# Substitutions in a minibinder against a PaaI family thioesterase

The target is a PaaI family thioesterase from an unclassified Arthrobacter.

Target sequence: MTQQSEPPTHRSRTINYQSPEADKGKLFEQTGIEALRALIAGTAPPPPISSHIGLEFVSVSDGDVVMTAQPDESHYNPIGSVHGGFFATVLDSACGCAVHSTLPAGVGYTSLEIKVSFLRPITAETGAVTAHGWVTRRGRSASFAEADIRDSEGRVLATASSTCLIIQPGPTQ

Starting binder sequence: SDSMSEDDAEAVRIIGDFLDANGIELADYTDDELVSYILMLSFFFPPDSIRDGLRELVRKLRRARQ

The two are predicted to dock like this:
Amino acid sequence: MTQQSEPPTHRSRTINYQSPEADKGKLFEQTGIEALRALIAGTAPPPPISSHIGLEFVSVSDGDVVMTAQPDESHYNPIGSVHGGFFATVLDSACGCAVHSTLPAGVGYTSLEIKVSFLRPITAETGAVTAHGWVTRRGRSASFAEADIRDSEGRVLATASSTCLIIQPGPTQ
Amino acid sequence: SDSMSEDDAEAVRIIGDFLDANGIELADYTDDELVSYILMLSFFFPPDSIRDGLRELVRKLRRARQ
Repeated sequence: MTQQSEPPTHRSRTINYQSPEADKGKLFEQTGIEALRALIAGTAPPPPISSHIGLEFVSVSDGDVVMTAQPDESHYNPIGSVHGGFFATVLDSACGCAVHSTLPAGVGYTSLEIKVSFLRPITAETGAVTAHGWVTRRGRSASFAEADIRDSEGRVLATASSTCLIIQPGPTQ
Repeated sequence: SDSMSEDDAEAVRIIGDFLDANGIELADYTDDELVSYILMLSFFFPPDSIRDGLRELVRKLRRARQ
């Protein structure tokens, strides 16, 4: 048997995820609140990006969601802090899910833009972060949401605003 | 029907503004390519009914700009 060890500077991690096609849009067969509650309960598969960033769904009410994420060294930029893309991914998820929580069954949405303000760095020492997303305006064709990310001491690390397109289902045949 | 509802007109305008802001020329892409582009930031897998709804809005946008 050969000795197996990684060099001191080499890191690896394993993630498991379900194919996004496995859902086939079943999540949208229920109201947005019901869908997000299934994700919180673990009875619906999250999108694969959730596994990359340790995104977990914590709570939902109409137009309001809480999530957590798990930054680690594999999310670092070259200077040793968590890449801005991590913040953007978490904030986009929180904004989108907040919009989703307001929608009836069969109505879709997609993000059109997100603006992120980066206020404090994240490192591996930060630990889990909490994202709170909330809808600020509901429209029939667009909804607007905001979100922030906070550390365990409640300090705001980043904020975002987002516009989502609301998509009604197509005509039946 | 050829008529656009108030909701459809607003949605078509929003989509058009989004594509314009990103430099997307309608003539360069199929309807399905535009639908996929618009859904690029979707967090959850959109079902066919939602894709069909968006495709109809894309078709209305093309008609409005002819």

All structures and outcomes here are computed predictions, and none has been tested experimentally.

## Leu41→Gly and Ile50→Val

Binder Leu41, in helix 2, rests against target Ser111, and Ile50, in helix 3, meets target Phe28, Gly108 and Ile167. What happens when they shrink to glycine and valine?

Prediction: A gain is predicted, and this variant becomes the template. Gly41 makes backbone hydrogen bonds with target Thr110 and Ser111, while Val50 gives up Phe28. The new bonds may outweigh the lost packing, though neither substitution is tested alone.

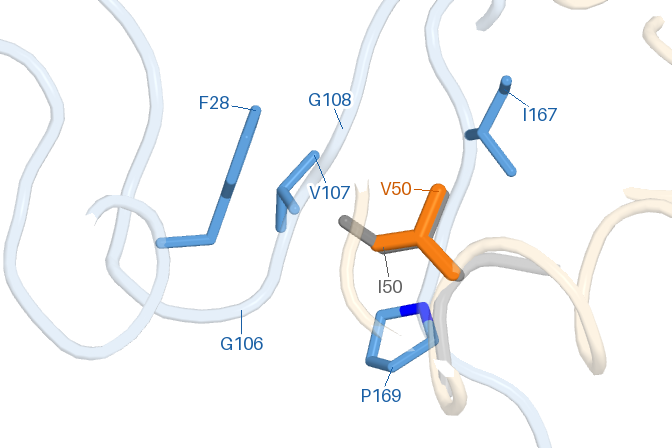
Ile50→Val near target Phe28, Gly108 and Ile167, with the old side chain gray, the new one orange and target residues blue. Here and below, any dashes link polar atoms that lie close in one sampled model; the text counts only contacts that most of the models share.

## Glu25→Arg, Phe43→Gln and Glu56→Asn

Binder loop residue Phe43 lies against target Pro47, Ile49, Leu55, Phe57, Ser93 and Cys97, while binder Glu25 and Glu56 make no lasting target contact. How does glutamine at 43 fare, alongside arginine at 25 and asparagine at 56?

Prediction: The result is a predicted gain, and all three join the template. Gln43 hydrogen-bonds to the backbone of target Asp92 and contacts Ser93 and Gly96. Arg25 stays unengaged and Asn56 only grazes the target, so the new bond is a plausible but unproven cause.

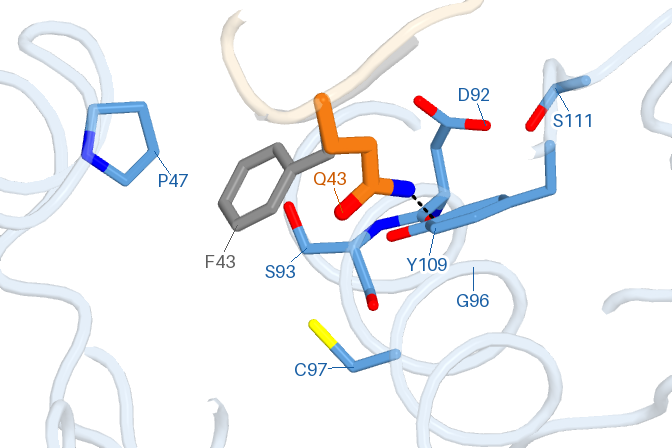
Phe43→Gln near target Asp92, Ser93 and Gly96.

## Glu10→Lys, Ile15→Glu and Phe44→Leu

In binder helix 1, Glu10 hydrogen-bonds to target Ser141 and Ile15 contacts Leu165. Binder loop residue Phe44 sits among target Leu27, Phe28, Leu39, Pro47, Phe57, Cys97 and His100. What do lysine, glutamate and leucine do in their places?

Prediction: They bring a large predicted loss, and the template stands. The binder cannot be placed reliably, so its contacts are unknown. An underfilled pocket or a charge beside target Leu165 could contribute.

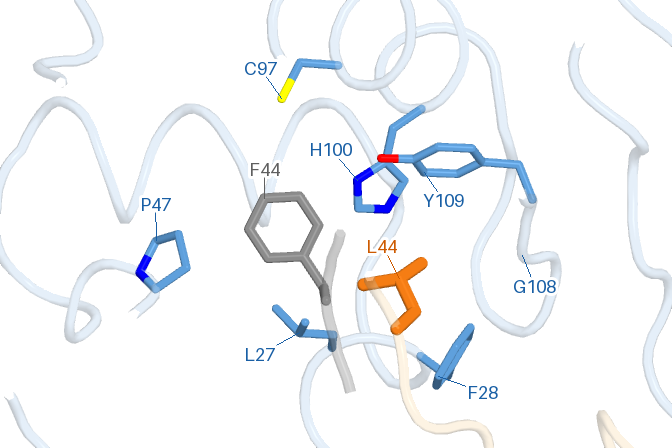
Phe44→Leu with target Leu27, Phe28, Cys97 and His100.

## Asp7→Glu and Leu54→Gln

Binder Asp7, in helix 1, forms a salt bridge with target Arg140, and Leu54, in helix 3, leans on target Ile167. What follows from a longer acid at 7 and glutamine at 54?

Prediction: The predicted loss is large, and neither is kept. Glu7 preserves the salt bridge, but Gln54 only brushes target Leu165 and Ile167. Weaker hydrophobic packing is the likelier explanation.

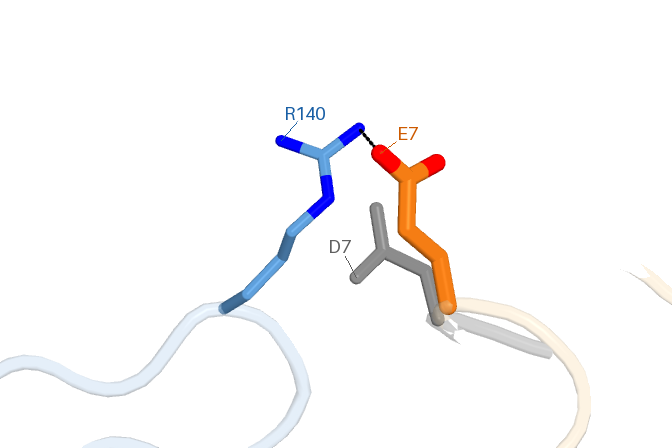
Asp7→Glu beside target Arg140.

## Phe44→Tyr and Pro46→Trp

Binder Phe44 occupies a largely hydrophobic pocket, while nearby Pro46 skims target Gly25 and Phe28. How does the loop respond to tyrosine and tryptophan?

Prediction: The variant is dropped with a large predicted loss. Tyr44 hydrogen-bonds to target His100, and Trp46 to the backbone of target Tyr109. However, position 44 loses target Leu39, Pro47, Phe57 and Cys97, suggesting that these bonds cannot make up for a poorly seated ring.

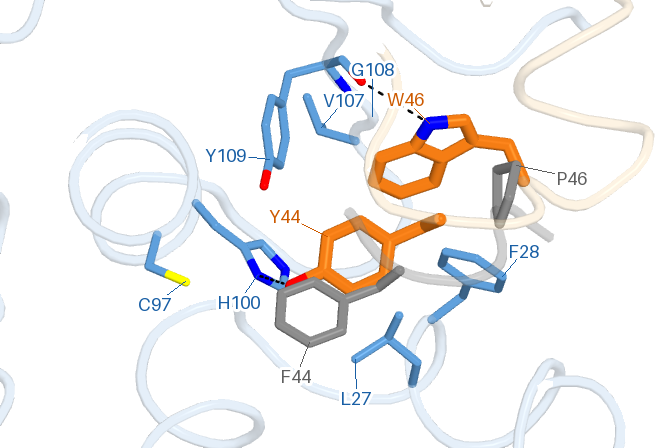
Phe44→Tyr and Pro46→Trp near target Phe28, His100 and Tyr109.

## Glu10→Leu and Gly53→Thr

Binder Glu10 hydrogen-bonds to target Ser141, and Gly53, in helix 3, lightly touches target Ile167 through Gly170. What is the effect of leucine at 10 and threonine at 53?

Prediction: A predicted loss leaves the template unchanged. Leu10 touches Ser141 without the hydrogen bond. Thr53 bonds to the backbone of target Gly170, but binder Ser49 loses its own bond there. Either missing bond may matter.

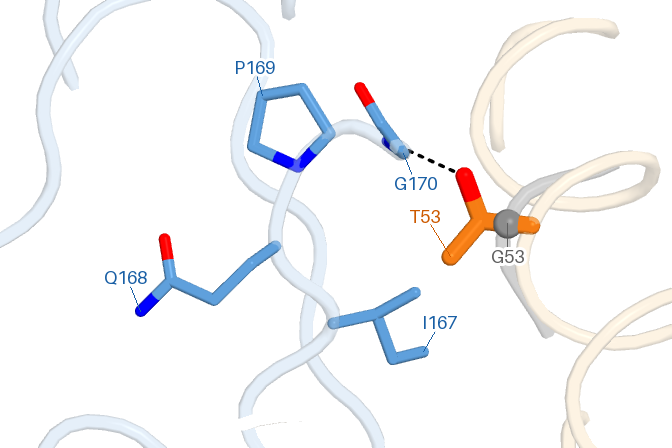
Gly53→Thr beside target Ile167 through Gly170.

## Phe45→Arg and Asp52→Asn

Binder loop residue Phe45 contacts target Lys24, and Asp52, in helix 3, just reaches target Gly170 and Pro171. What comes of arginine and asparagine here?

Prediction: Essentially no change is predicted, and the template is retained. Arg45 contacts target Glu21 and Lys24, and Asn52 hydrogen-bonds to target Thr172, while binder Glu10 loses its bond to Ser141. These positions may be tolerant, or the effects may cancel.

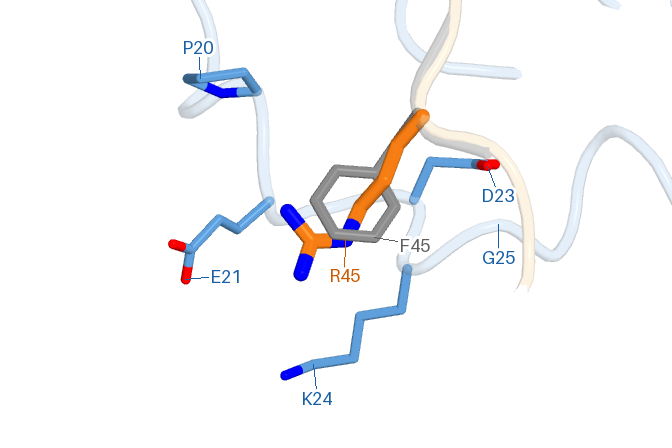
Phe45→Arg near target Glu21 and Lys24.

## Ala11→His, Phe18→Pro and Leu54→Ile

In binder helix 1, Ala11 grazes target Ser141 and Phe18 contacts target Leu112. Binder Leu54 meets target Ile167. How do histidine, proline and isoleucine compare?

Prediction: Together they give a large predicted loss and are discarded. His11 bonds to the backbone of target Ile166 and Ile54 keeps Ile167, but Pro18 has no stable target contact. Proline lacks a backbone NH and may also disturb the helix.

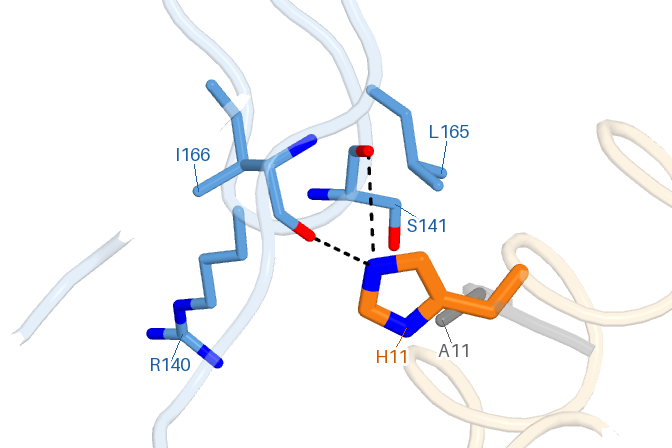
Ala11→His near target Ser141 and Ile166.

## Ile14→Gln and Gly53→Tyr

Binder Ile14, in helix 1, lies against target Ser141 and Leu165, while Gly53 skirts target Ile167 through Gly170. What if they become glutamine and tyrosine?

Prediction: A large loss is predicted, so the template stays. Gln14 makes only faint contact. Tyr53 presses on target Ile167 through Pro169, and binder Ser49 loses its bond to Gly170. Both polarity at 14 and crowding at 53 could be costly.

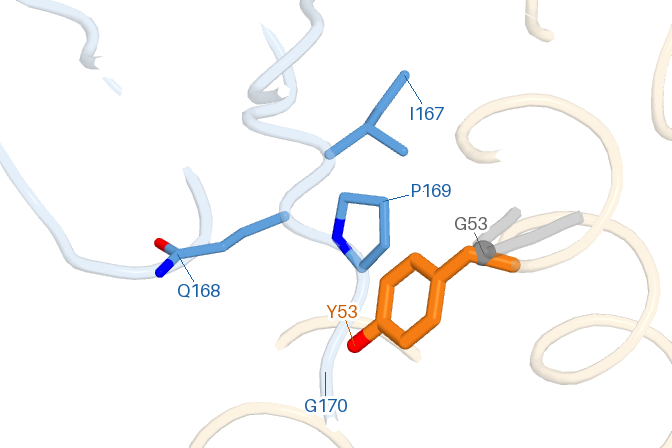
Gly53→Tyr beside target Ile167, Gln168 and Pro169.

## Ala11→Thr, Ile14→Met and Pro47→Arg

Binder Ala11 and Ile14 face target Ser141, with Ile14 also touching Leu165. The binder's loop residue Pro47 rests on target Gly25 and Phe28. How do threonine, methionine and arginine fare?

Prediction: The variant is set aside with a large predicted loss. Thr11 hydrogen-bonds to target Ser141, Met14 adds Ala142, and Arg47 forms a salt bridge with target Glu29. Binder Glu10 loses its hydrogen bond and Phe44 loses target Phe57, but the contacts do not clearly explain so large a drop.

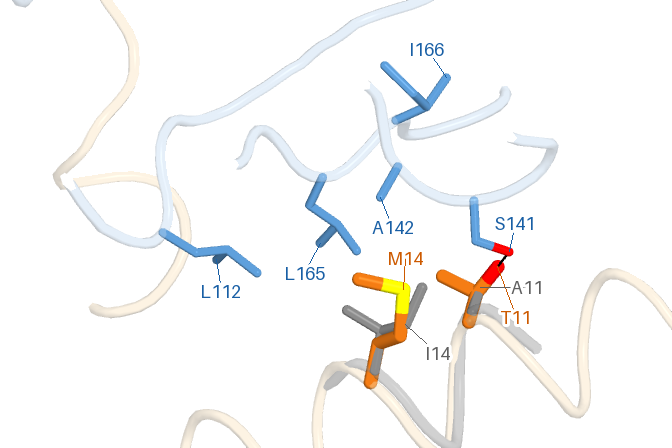
Ile14→Met and Ala11→Thr near target Ser141, Ala142 and Leu165.

## Pro47→Lys and Gly53→Phe

Binder Pro47 meets target Gly25 and Phe28, and Gly53 lies lightly along target Ile167 through Gly170. What happens with lysine and phenylalanine instead?

Prediction: The predicted loss is large, and neither is adopted. No reliable binding arrangement emerges. Removing proline may loosen the loop, and a ring at 53 may crowd the target.

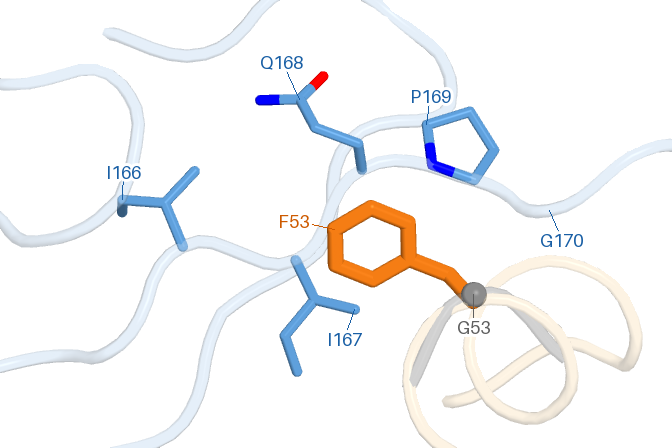
Gly53→Phe near target Ile167 through Gly170, with the variant overlaid on the template's pose.

## Phe18→Ile, Ser42→Tyr and Asp52→Ser

Binder Phe18 contacts target Leu112, loop residue Ser42 makes a backbone hydrogen bond to target Thr110, and Asp52 brushes target Gly170 and Pro171. What do isoleucine, tyrosine and serine bring?

Prediction: They produce a large predicted loss and are not kept. Ile18 retains Leu112, Tyr42 adds target Phe28 and Tyr109, and Ser52 bonds to the Pro171 backbone. Binder Phe44 and Pro47 lose target Phe57 and Gly25 respectively, so the bulky tyrosine may displace the loop.

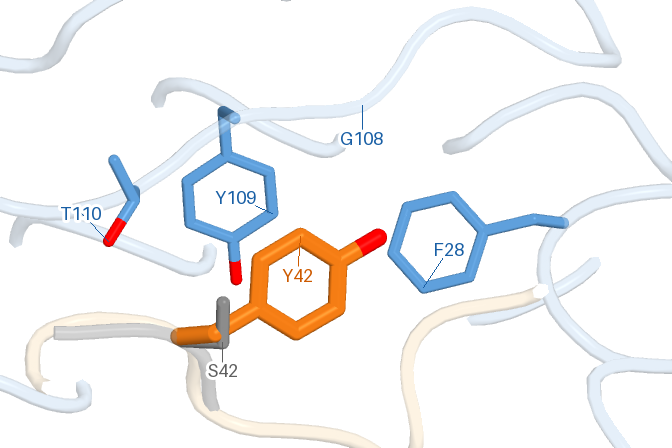
Ser42→Tyr near target Phe28, Tyr109 and Thr110.

## Gln43→Tyr and Phe44→Ser

Binder Gln43 bonds to the backbone of target Asp92, and Phe44 fills the neighboring pocket. What results from tyrosine at 43 and serine at 44?

Prediction: A large predicted loss keeps the template in place. Tyr43 reaches target Pro47, Leu55, Phe57 and Cys97 and hydrogen-bonds to Ser50, but Ser44 retains only target Phe28. A ring at 43 apparently cannot replace the one at 44.

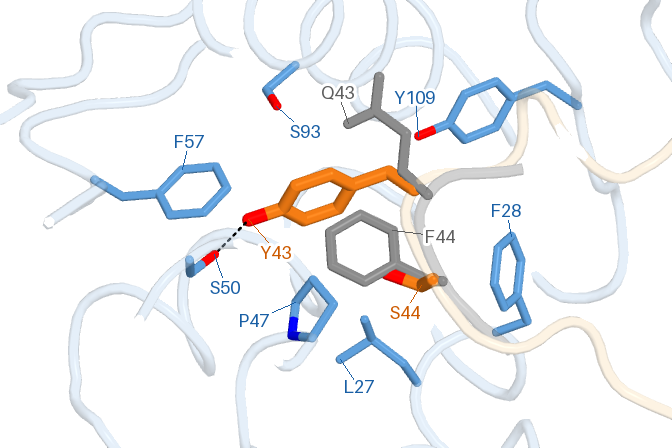
Gln43→Tyr and Phe44→Ser near target Phe28, Ser50 and Phe57.

## Asp7→His, Leu39→His and Gly41→Asn

Binder Asp7 pairs with target Arg140. In binder helix 2, Leu39 grazes target Thr110 and Ile167, and Gly41 bonds to Thr110 and Ser111. How do two histidines and an asparagine compare?

Prediction: A loss is predicted, and none is carried forward. His7 trades the salt bridge for a hydrogen bond, His39 remains marginal, and Asn41 touches Ser111 without the backbone bonds. The changes at 7 and 41 are the likelier causes.

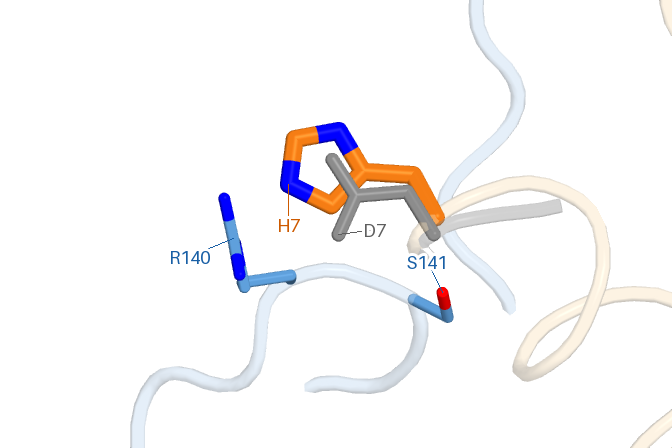
Asp7→His beside target Arg140 and Ser141.

## Gln43→Pro and Phe45→Pro

Binder Gln43 engages target Asp92, Ser93 and Gly96, while Phe45 contacts target Lys24. What does proline at both positions do?

Prediction: The pair gives a predicted loss and is dropped. Pro43 contacts target Tyr109 instead, and Pro45 makes only glancing contacts. Between them, Phe44 loses target Phe57 and Cys97, perhaps because the prolines reshape the loop.

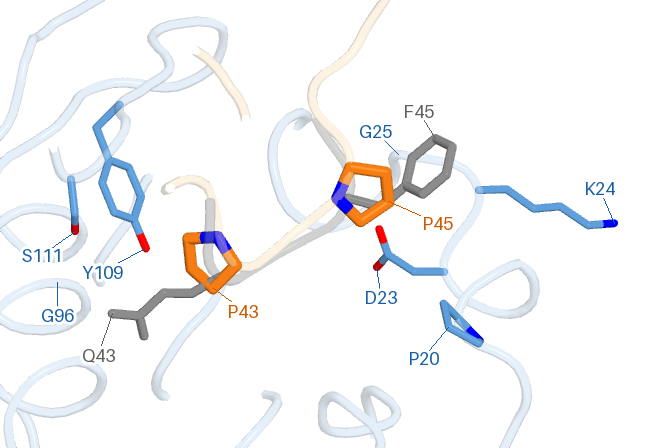
Gln43→Pro and Phe45→Pro near target Asp23, Gly25 and Tyr109.

## Gly41→Leu, Gln43→Phe and Val50→Ile

Binder Gly41 bonds to target Thr110 and Ser111, Gln43 bonds to target Asp92, and Val50 contacts target Gly108 and Ile167. What if all three return to their starting identities?

Prediction: The reversal is a predicted loss, and the template holds. Much of the original packing returns, but the hydrogen bonds from 41 and 43 disappear. Since binder Arg25 and Asn56 remain, the three interface positions appear to matter as a group.

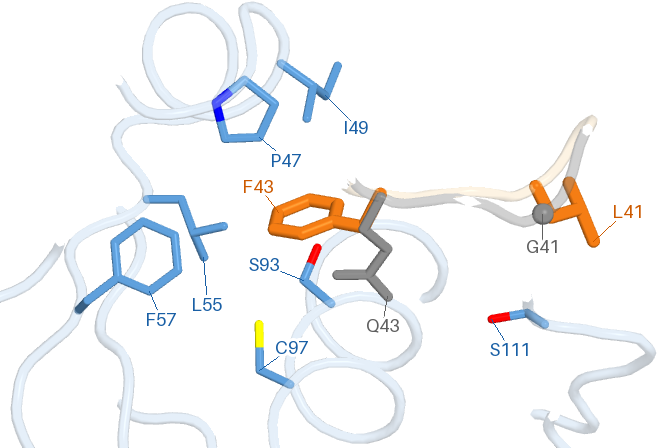
Gln43→Phe and Gly41→Leu near target Phe57, Ser93 and Ser111.

## Asp7→Arg and Leu39→Val

Binder Asp7 forms a salt bridge with target Arg140, and binder Leu39 lightly touches target Thr110 and Ile167. What follows from arginine and valine?

Prediction: The outcome is a predicted loss, and neither is retained. Arg7 contacts target Arg140 and Gln168 and makes a backbone bond to Ser141, while Val39 grazes Thr110. Replacing a salt bridge with like charges probably contributes.

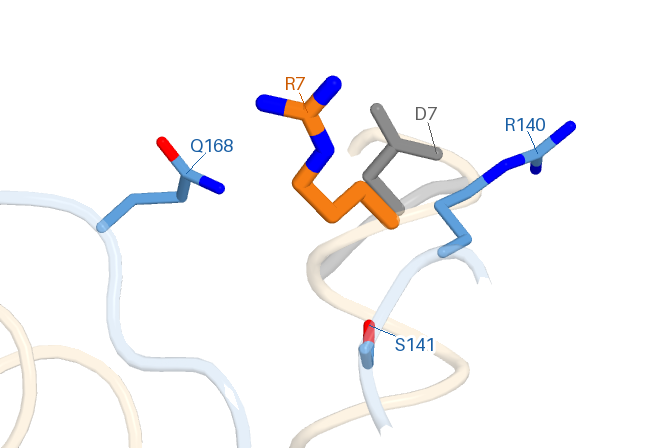
Asp7→Arg near target Arg140, Ser141 and Gln168.

## What this target wants from a binder

The best design carries Glu25→Arg, Leu41→Gly, Phe43→Gln, Ile50→Val and Glu56→Asn. It shows a large predicted gain over the start and a confidently modelled interface.

Final binder sequence: SDSMSEDDAEAVRIIGDFLDANGIRLADYTDDELVSYILMGSQFFPPDSVRDGLRNLVRKLRRARQ

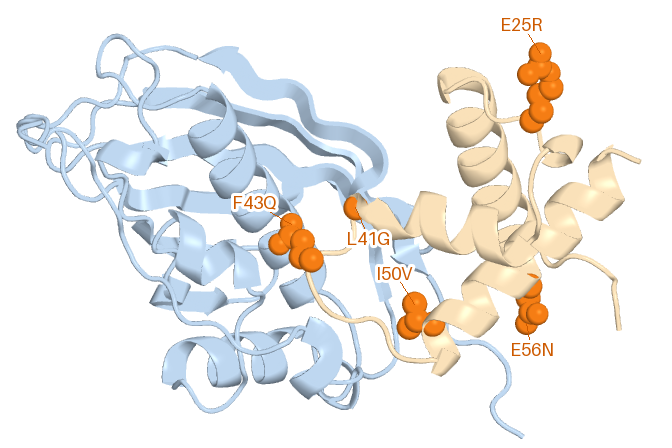
The final complex, with the target pale blue, the binder pale orange and side chains that differ from the start as orange spheres.

Every variant combines substitutions, so preferences at single positions are inferences. At the center of the interface, the predictions favor binder Phe44 in the pocket around target Phe28, Phe57 and Cys97. Variants with leucine, tyrosine or serine there all show large predicted losses. Nearby, they favor hydrogen bonding over bulk: binder Gly41 bonds through its backbone to target Thr110 and Ser111, the backbones of binder Ile38 and Ser42 also hold Thr110, and Gln43 reaches target Asp92.

In binder helix 1, the predictions favor an acid at 7 facing target Arg140, Glu10 beside target Ser141, and hydrophobic residues at 14, 15 and 18 against target Leu165 and Leu112. In helix 3, they favor nonpolar Val50 and Leu54 on target Ile167, with Gly53 apparently leaving room for Ser49 to bond to target Gly170.

Binder positions 45 and 52 tolerate at least arginine and asparagine together. The predictions argue against larger residues at 41, 42 and 53, polar replacements at 14, 15 and 54, new prolines at the interface, and long basic side chains in place of binder Pro47. They generally favor preserving these anchors over adding contacts at their expense.